User: How does a small protein grip a site made of loops, where oily side chains mix with polar groups that water already satisfies? The target is a spore coat protein U domain-containing protein from Mycenaceae.

Target sequence: MHFSTTALFTALFAATSALAQTGFCPEAARFGGVKISPSTLSPGETFTVMANLTCAVQLGNTPTFLDYYVDGTATHAISGPVLIARRTYNGTAAAPVDIFPVKLPEWFYFTDATYAFRMVNSFARAGPTGESVITSGSISVAMNITGI

Starting 76-residue minibinder: SRRREELREFLQRLVQQFQSQGFPIQRIRVNVTDDDGEDFDLDLPLPVDEDPLPEKEARRIARFFRRMGRKFLREQ

Structure prediction before any mutation:
């Protein structure tokens, strides 16, 4: 009563823990990640976009196009997205990134809106018969617009 | 005048951009004064809007149109 069952139980938990620790990309990062600096800015101000496509590439979603938008929802109105940049992806295995400065357009922004900066990754996938199909996904980060 | 007509066309395009973005604007009456002190009074037609904007936001939109109009006149 003092030997085999306890040892098997311990070995199973250790193996499970080791597999959970292997480095791999989570599904939440399948379209990439994006950061902006500064994340609090006024219309007309320049900010830096820092997109990390490591996990998009690893999960088979290597961008053909990267499109960047500012969008937000106000209590009294919905405004459509503002296109910030339309880019082709030219990252490498050593630097799977898209990093560039851009100006926040002088546009009308609502004071009570929640704004986000959005990256849309358009990537090719094989269709059911092997033809290339362009599809897309997005990720966003908070943007705080001031001086309006 | 030619400058007044060009300003009107510019601001009408801006109205169309607002409409395409879903902004609920009703009517914009704009007075733009350029750097030389010339006044331009413009009355821009707007779509009917079922969701009225608070007066504060309507005033902010009018200010934005005046600012863009002045910038347009300076860059002519």
């Amino acid at each position: 009563m003092h030997f085999s069952t306890t040892a098997l139980f311990t070995a199973l938990f250790a193996a499970t823990s080791a597999l959970a620790q292997t480095g791999f990309c989570p599904e939440a990062a399948r379209f990439g990640g994006v950061k902006i600096s500064p994340s609090t800015l006024s219309p007309g101000e320049t900010f830096t976009v820092m997109a990390n496509l490591t996990c998009a590439v690893q999960l088979g979603n290597t961008p053909t196009f990267l499109d960047y938008y500012v969008d937000g929802t106000a209590t009294h109105a919905i405004s459509g997205p503002v296109l910030i940049a339309r880019r082709t992806y030219n990252g490498t295995a050593a630097a799977p990134v898209d990093i560039f400065p851009v100006k926040l357009p002088e546009w009308f922004y609502f004071t009570d809106a929640t704004y986000a900066f959005r990256m849309v990754n358009s990537f090719a996938r094989a269709g059911p018969t092997g033809e290339s199909v362009i599809t897309s996904g997005s990720i966003s980060v908070a943007m705080n617009i001031t001086g309006i | 005048s030619r400058r007044r007509e060009e300003l009107r066309e510019f601001l009408q395009r801006l109205v169309q951009q607002f409409q395409s973005q879903g902004f609920p604007i009703q009517r914009i009456r704009v007075n733009v004064t350029d750097d030389d002190g010339e006044d331009f009074d413009l009355d821009l037609p707007l779509p009917v809007d079922e969701d009225p904007l608070p007066e504060k936001e309507a005033r902010r939109i009018a200010r934005f149109f005046r600012r863009m109009g002045r910038k347009f006149l300076r860059e002519q």

Reply: It generally has to bury nonpolar surface while replacing the hydrogen bonds of the water it displaces. All structures and outcomes here are computed, and none is measured. Each variant is compared with the template, the best design so far. Mutations are always in the binder.

User: What do L14E, E57R, I61M and K71E do?

Reply: Predicted binding is weaker. These mutations change charge and packing in both helices, but neither the start nor the variant has a reliable position on the target, so contacts cannot explain the result.

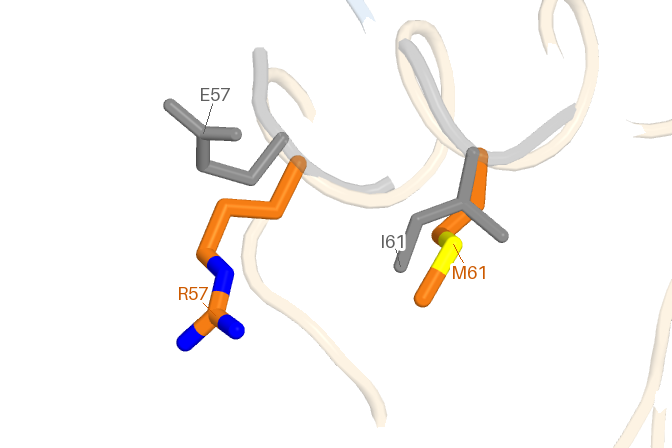
E57R and I61M with the binders superimposed, old side chains gray and new ones orange; target residues, blue in other close-ups, are too distant to draw. In every panel, a dashed line is a polar contact in that particular model; only those that persist from model to model count as bonds in the text.

User: How about F18G, Q21G and K71N?

Reply: The calculation disfavors them. Glycines in the first helix and the following loop remove side chains and may loosen the backbone, though the binder's placement remains uncertain.

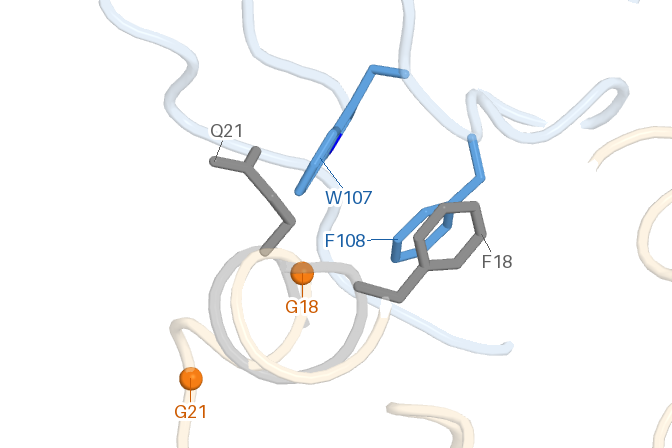
Q21G and F18G, binders superimposed, with target W107 and F108.

User: And L14M, R60I and F64R?

Reply: Computed binding goes down. The first helix exchanges one hydrophobic residue for another, while the second moves a positive charge by one turn and loses a ring. There are no dependable contacts to interpret.

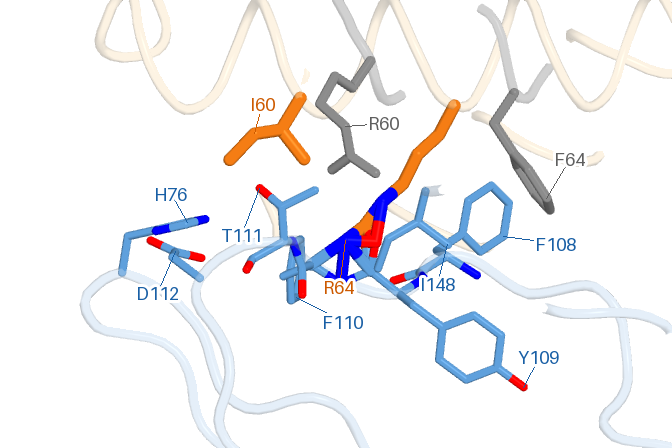
F64R and R60I with target residues including F108, Y109 and F110.

User: What about F18V, G22L, R60D and F64W?

Reply: This variant is also disfavored by the calculation. It shrinks a first-helix side chain, replaces a loop glycine, and reverses a charge and enlarges a ring in the second helix. How it docks is unresolved.

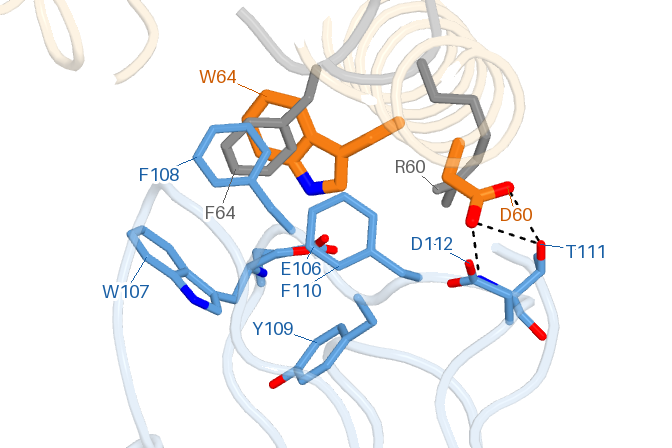
R60D and F64W with target residues including W107, F108 and D112.

User: What happens with G22M, P54F and E57H?

Reply: Predicted binding weakens, so the start remains the template. Two loop positions gain oily bulk and the second helix loses an acid, still without a well-defined interface.

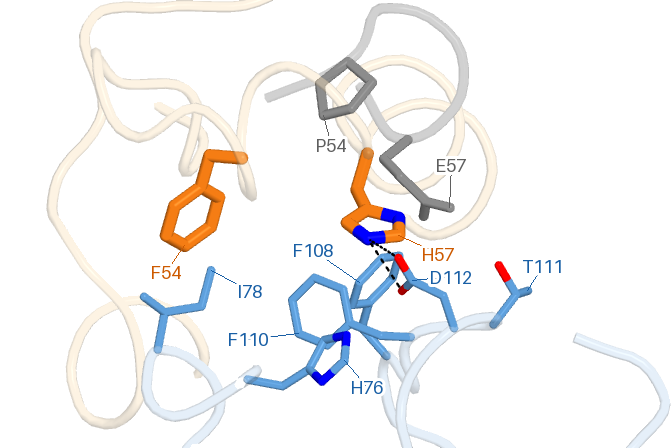
E57H and P54F with target residues including H76, F110 and T111.

User: How do D51N, L53I, I61M and F64W fare?

Reply: The modelled interface improves, and this becomes the template. The binder now has a defined position: on its second helix, M61 lies against target F108 and F110, and W64 against target W107 and F108. In the preceding loop, N51 grazes target H76, and I53 grazes target H76 and F110.

Flexible methionine and broad tryptophan plausibly suit this aromatic patch. Each also appears in an earlier disfavored variant, however, so credit belongs to the combination.

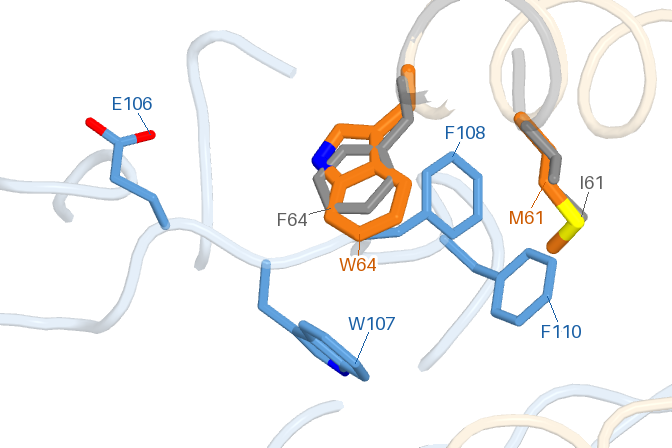
F64W and I61M with target E106, W107, F108 and F110.

User: What follows from F23E, P47S and E75Q?

Reply: Computed binding goes up sharply, and all three are carried forward. Binder loop residue F23 rests on target S79 and F110, whereas E23 makes no lasting contact. Binder positions 47, in the second strand, and 75, in the second helix, stay off the interface.

Elsewhere, binder F18 gains contact with target F110, and binder E57 with target T111. The benefit may therefore come indirectly, from how the binder settles.

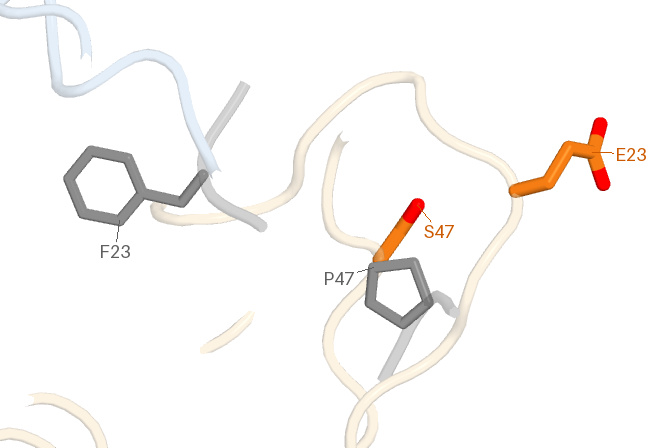
F23E and P47S, binders superimposed, with no target residue near enough to draw.

User: What about N51G, P52R and R60Q?

Reply: Predicted binding is much weaker, and the placement becomes uncertain. In the template, loop residues N51 and P52 only brush the target around H76. Binder R60, on the second helix, contacts target F108, T111 and I148 and hydrogen-bonds to the backbone of Y109. The shorter glutamine may be unable to do both jobs, though the loop mutations could contribute.

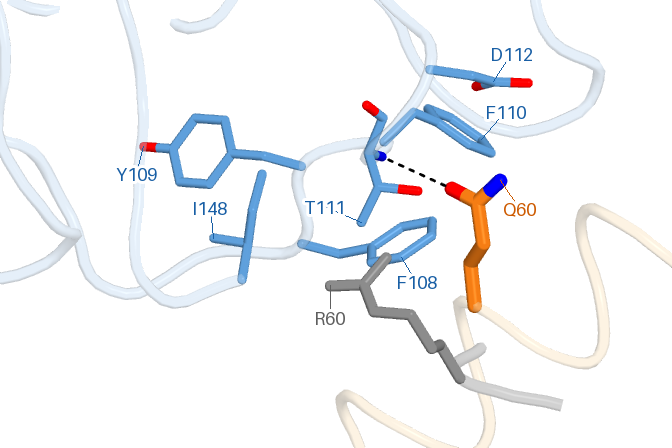
R60Q with target residues including F108, Y109, T111 and I148.

User: And F18K, I53V and E57T?

Reply: The calculation strongly disfavors them, leaving no reliable docking. The template's F18 meets target W107, F108 and F110, its I53 meets target H76 and F110, and its E57 hydrogen-bonds to the backbone and side chain of target T111. Lysine probably fits poorly among those rings, while valine and threonine offer less reach.

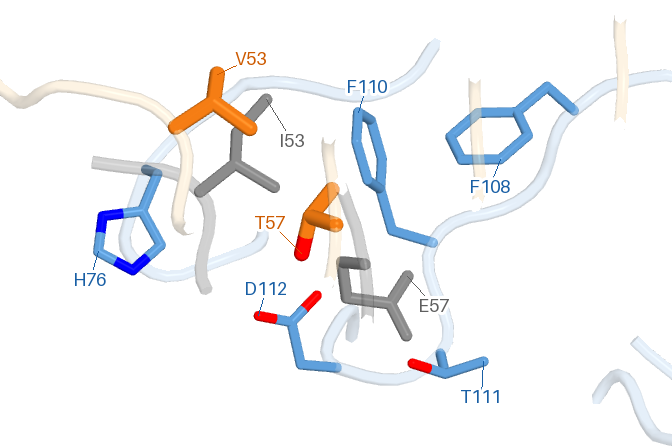
E57T and I53V with target residues including H76, F110 and T111.

User: What do R8Q, P24R and A58L do?

Reply: Predicted binding is stronger, making this the template. The positions lie in the first helix, first strand and second helix, and none steadily touches the target before or after. Binder I53 even loses target F110, so the contacts do not explain the gain.

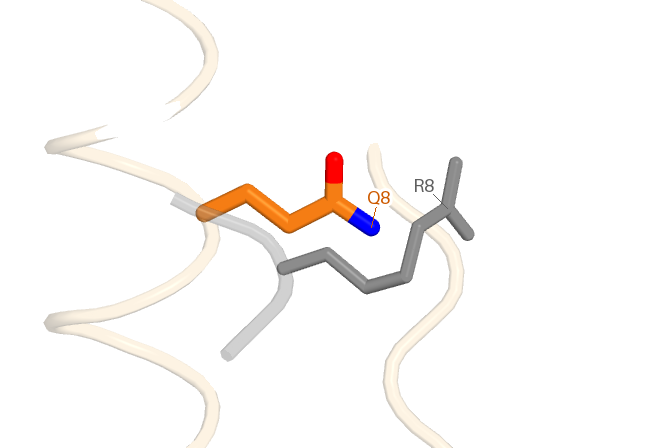
R8Q, with no target residue near enough to draw.

User: How about D49E, P52L and E57L?

Reply: The modelled interface deteriorates badly and loses its defined arrangement. In the template's loop, D49 has no steady partner and P52 only skims target H76. Leucine at binder position 57 removes a like charge near target D112, but its side chain cannot hydrogen-bond to target T111, which may be the larger effect.

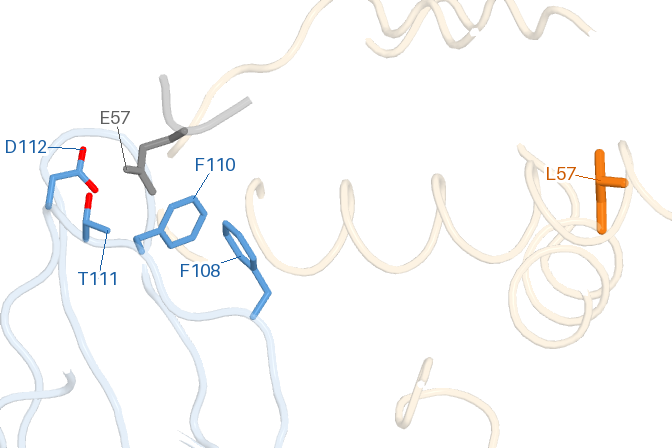
E57L, designs superimposed, with target F108, F110, T111 and D112.

User: What happens with Q17D, E57F and M61I?

Reply: Computed binding drops steeply, with no trustworthy placement. In the template, first-helix Q17 leans on target W107, and M61 spans target F108 and F110. Short, charged aspartate and branched isoleucine may fit these rings less well, and phenylalanine cannot supply E57's hydrogen bonds to the target.

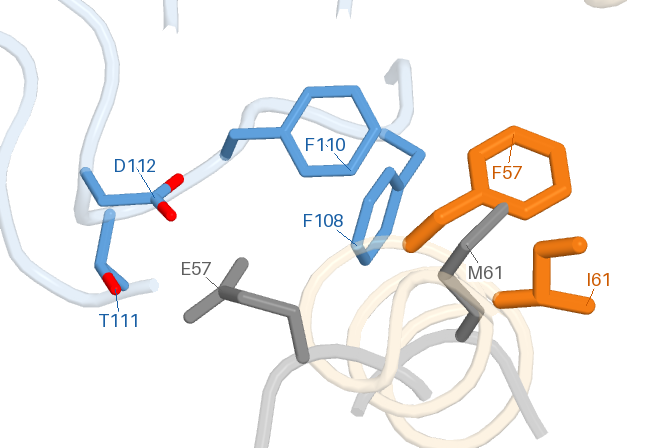
E57F and M61I, designs superimposed, with target F108, F110, T111 and D112.

User: And E57D, M61L and W64L?

Reply: Predicted binding is far weaker. Binder D57 keeps both hydrogen bonds to target T111, but L61 loses target F110, and L64 loses target W107 and only grazes F108. Binder L14 and F18 also leave W107, and N51 leaves target H76.

New contacts from binder I53 to target F110 and binder P54 to target D112 do not compensate. Reduced coverage of the aromatic patch seems the likeliest cause.

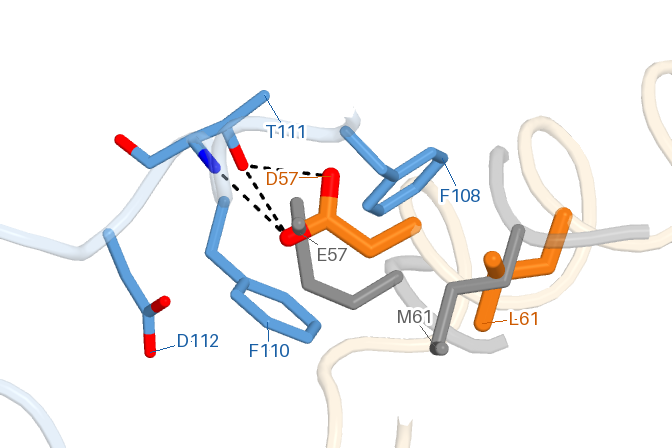
E57D and M61L with target F108, F110, T111 and D112.

User: What about Q17E, F18D and E57R?

Reply: They are heavily disfavored by the calculation, and the docking is again unclear. Two acids replace the binder residues that cover target W107 and F108, where burying charge is probably costly. Arginine might attract target D112, but it cannot accept hydrogen bonds from target T111 as glutamate can.

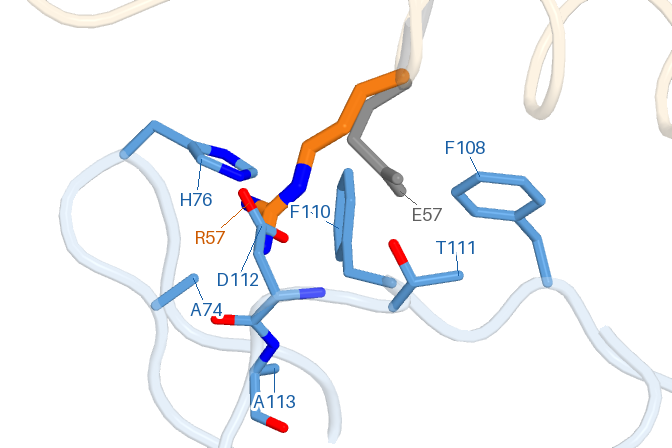
E57R, designs superimposed, with target residues including F110, T111 and D112.

User: How do N51F, I53V and R60A fare?

Reply: The modelled interface deteriorates greatly, and the binder shifts. Its N51 hydrogen-bonds to the backbone of target T75 and touches H76, while F51 finds no steady partner. Binder position 53 moves from target H76 to I78. Binder A60 touches target F108 and F110 but lacks arginine's hydrogen bond to Y109. Losing these polar anchors may explain the shift.

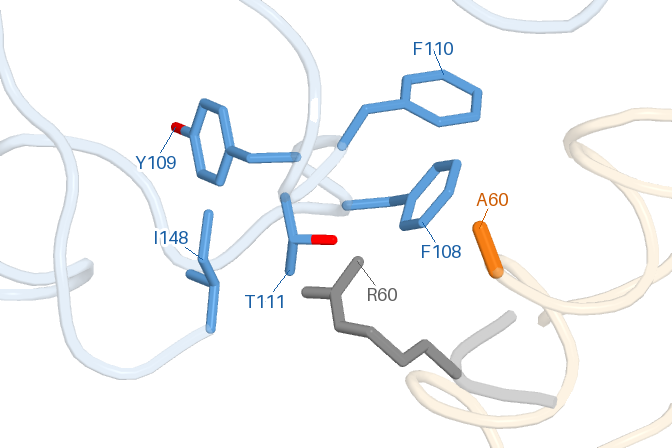
R60A with target F108, Y109, F110, T111 and I148.

User: What do N31D, N51D and F72W do?

Reply: Computed binding goes down by a large margin. Binder positions 31, in the first strand, and 72, in the second helix, have no steady target contact either way. Binder D51 sits against target T75 and H76 but loses the backbone hydrogen bond, perhaps because aspartate lacks asparagine's donor group. The added negative charge or indirect effects could also matter.

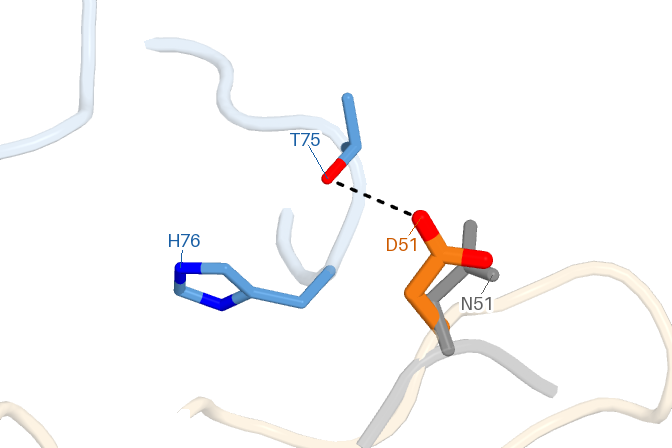
N51D with target T75 and H76.

User: What about I25K, D34S and K71E?

Reply: The calculation favors them, and they join the template. Neither the two first-strand positions nor position 71 in the second helix steadily contacts the target, before or after. Binder F18 gains target S79 and binder I53 regains target F110, suggesting an indirect adjustment. Binder N51 loses its hydrogen bond to target T75, so that bond appears dispensable and is unlikely to explain the previous result alone.

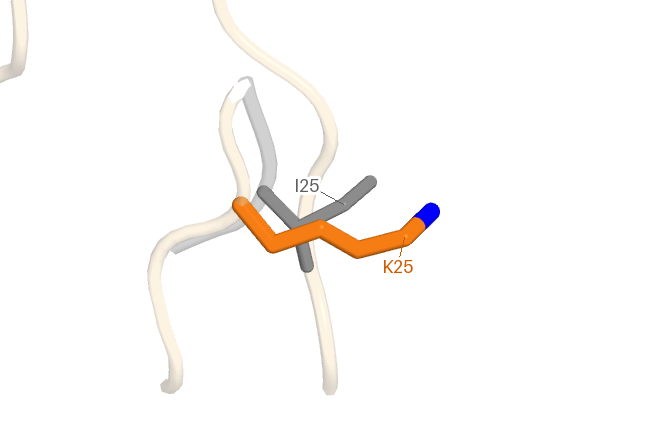
I25K, with no target residue near enough to draw.

User: Which design comes out best overall?

Reply: That last variant does, with far stronger predicted binding than the start and a confidently modelled interface. It carries D51N, L53I, I61M and F64W; F23E, P47S and E75Q; R8Q, P24R and A58L; and I25K, D34S and K71E.

Final sequence: SRRREELQEFLQRLVQQFQSQGERKQRIRVNVTSDDGEDFDLDLPLSVDENPIPEKELRRMARWFRRMGREFLRQQ

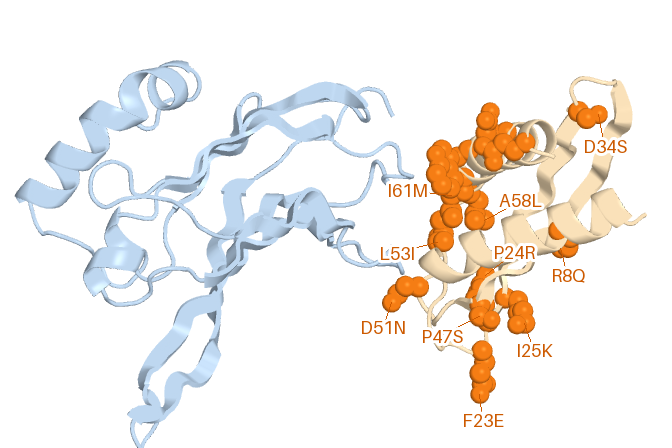
The final complex, target pale blue and binder pale orange, with side chains that differ from the start as orange spheres.

User: What does this target want from a binder?

Reply: The predictions favor broad coverage of target W107, F108 and F110, supplied by aromatic rings at binder positions 18 and 64, flexible methionine at 61 and neutral glutamine at 17. Beside that patch, they favor an acid at binder position 57 to hydrogen-bond with target T111, despite nearby D112, and a long arginine at 60 to reach the backbone of target Y109. Binder N51, I53 and P54 cover target H76 at the edge.

They disfavor variants that put charge at binder positions 17, 18 or 51, replace M61 or W64 with branched aliphatic residues, remove the acid at 57 or shorten R60. Because every variant combines mutations, these preferences are inferences about each position.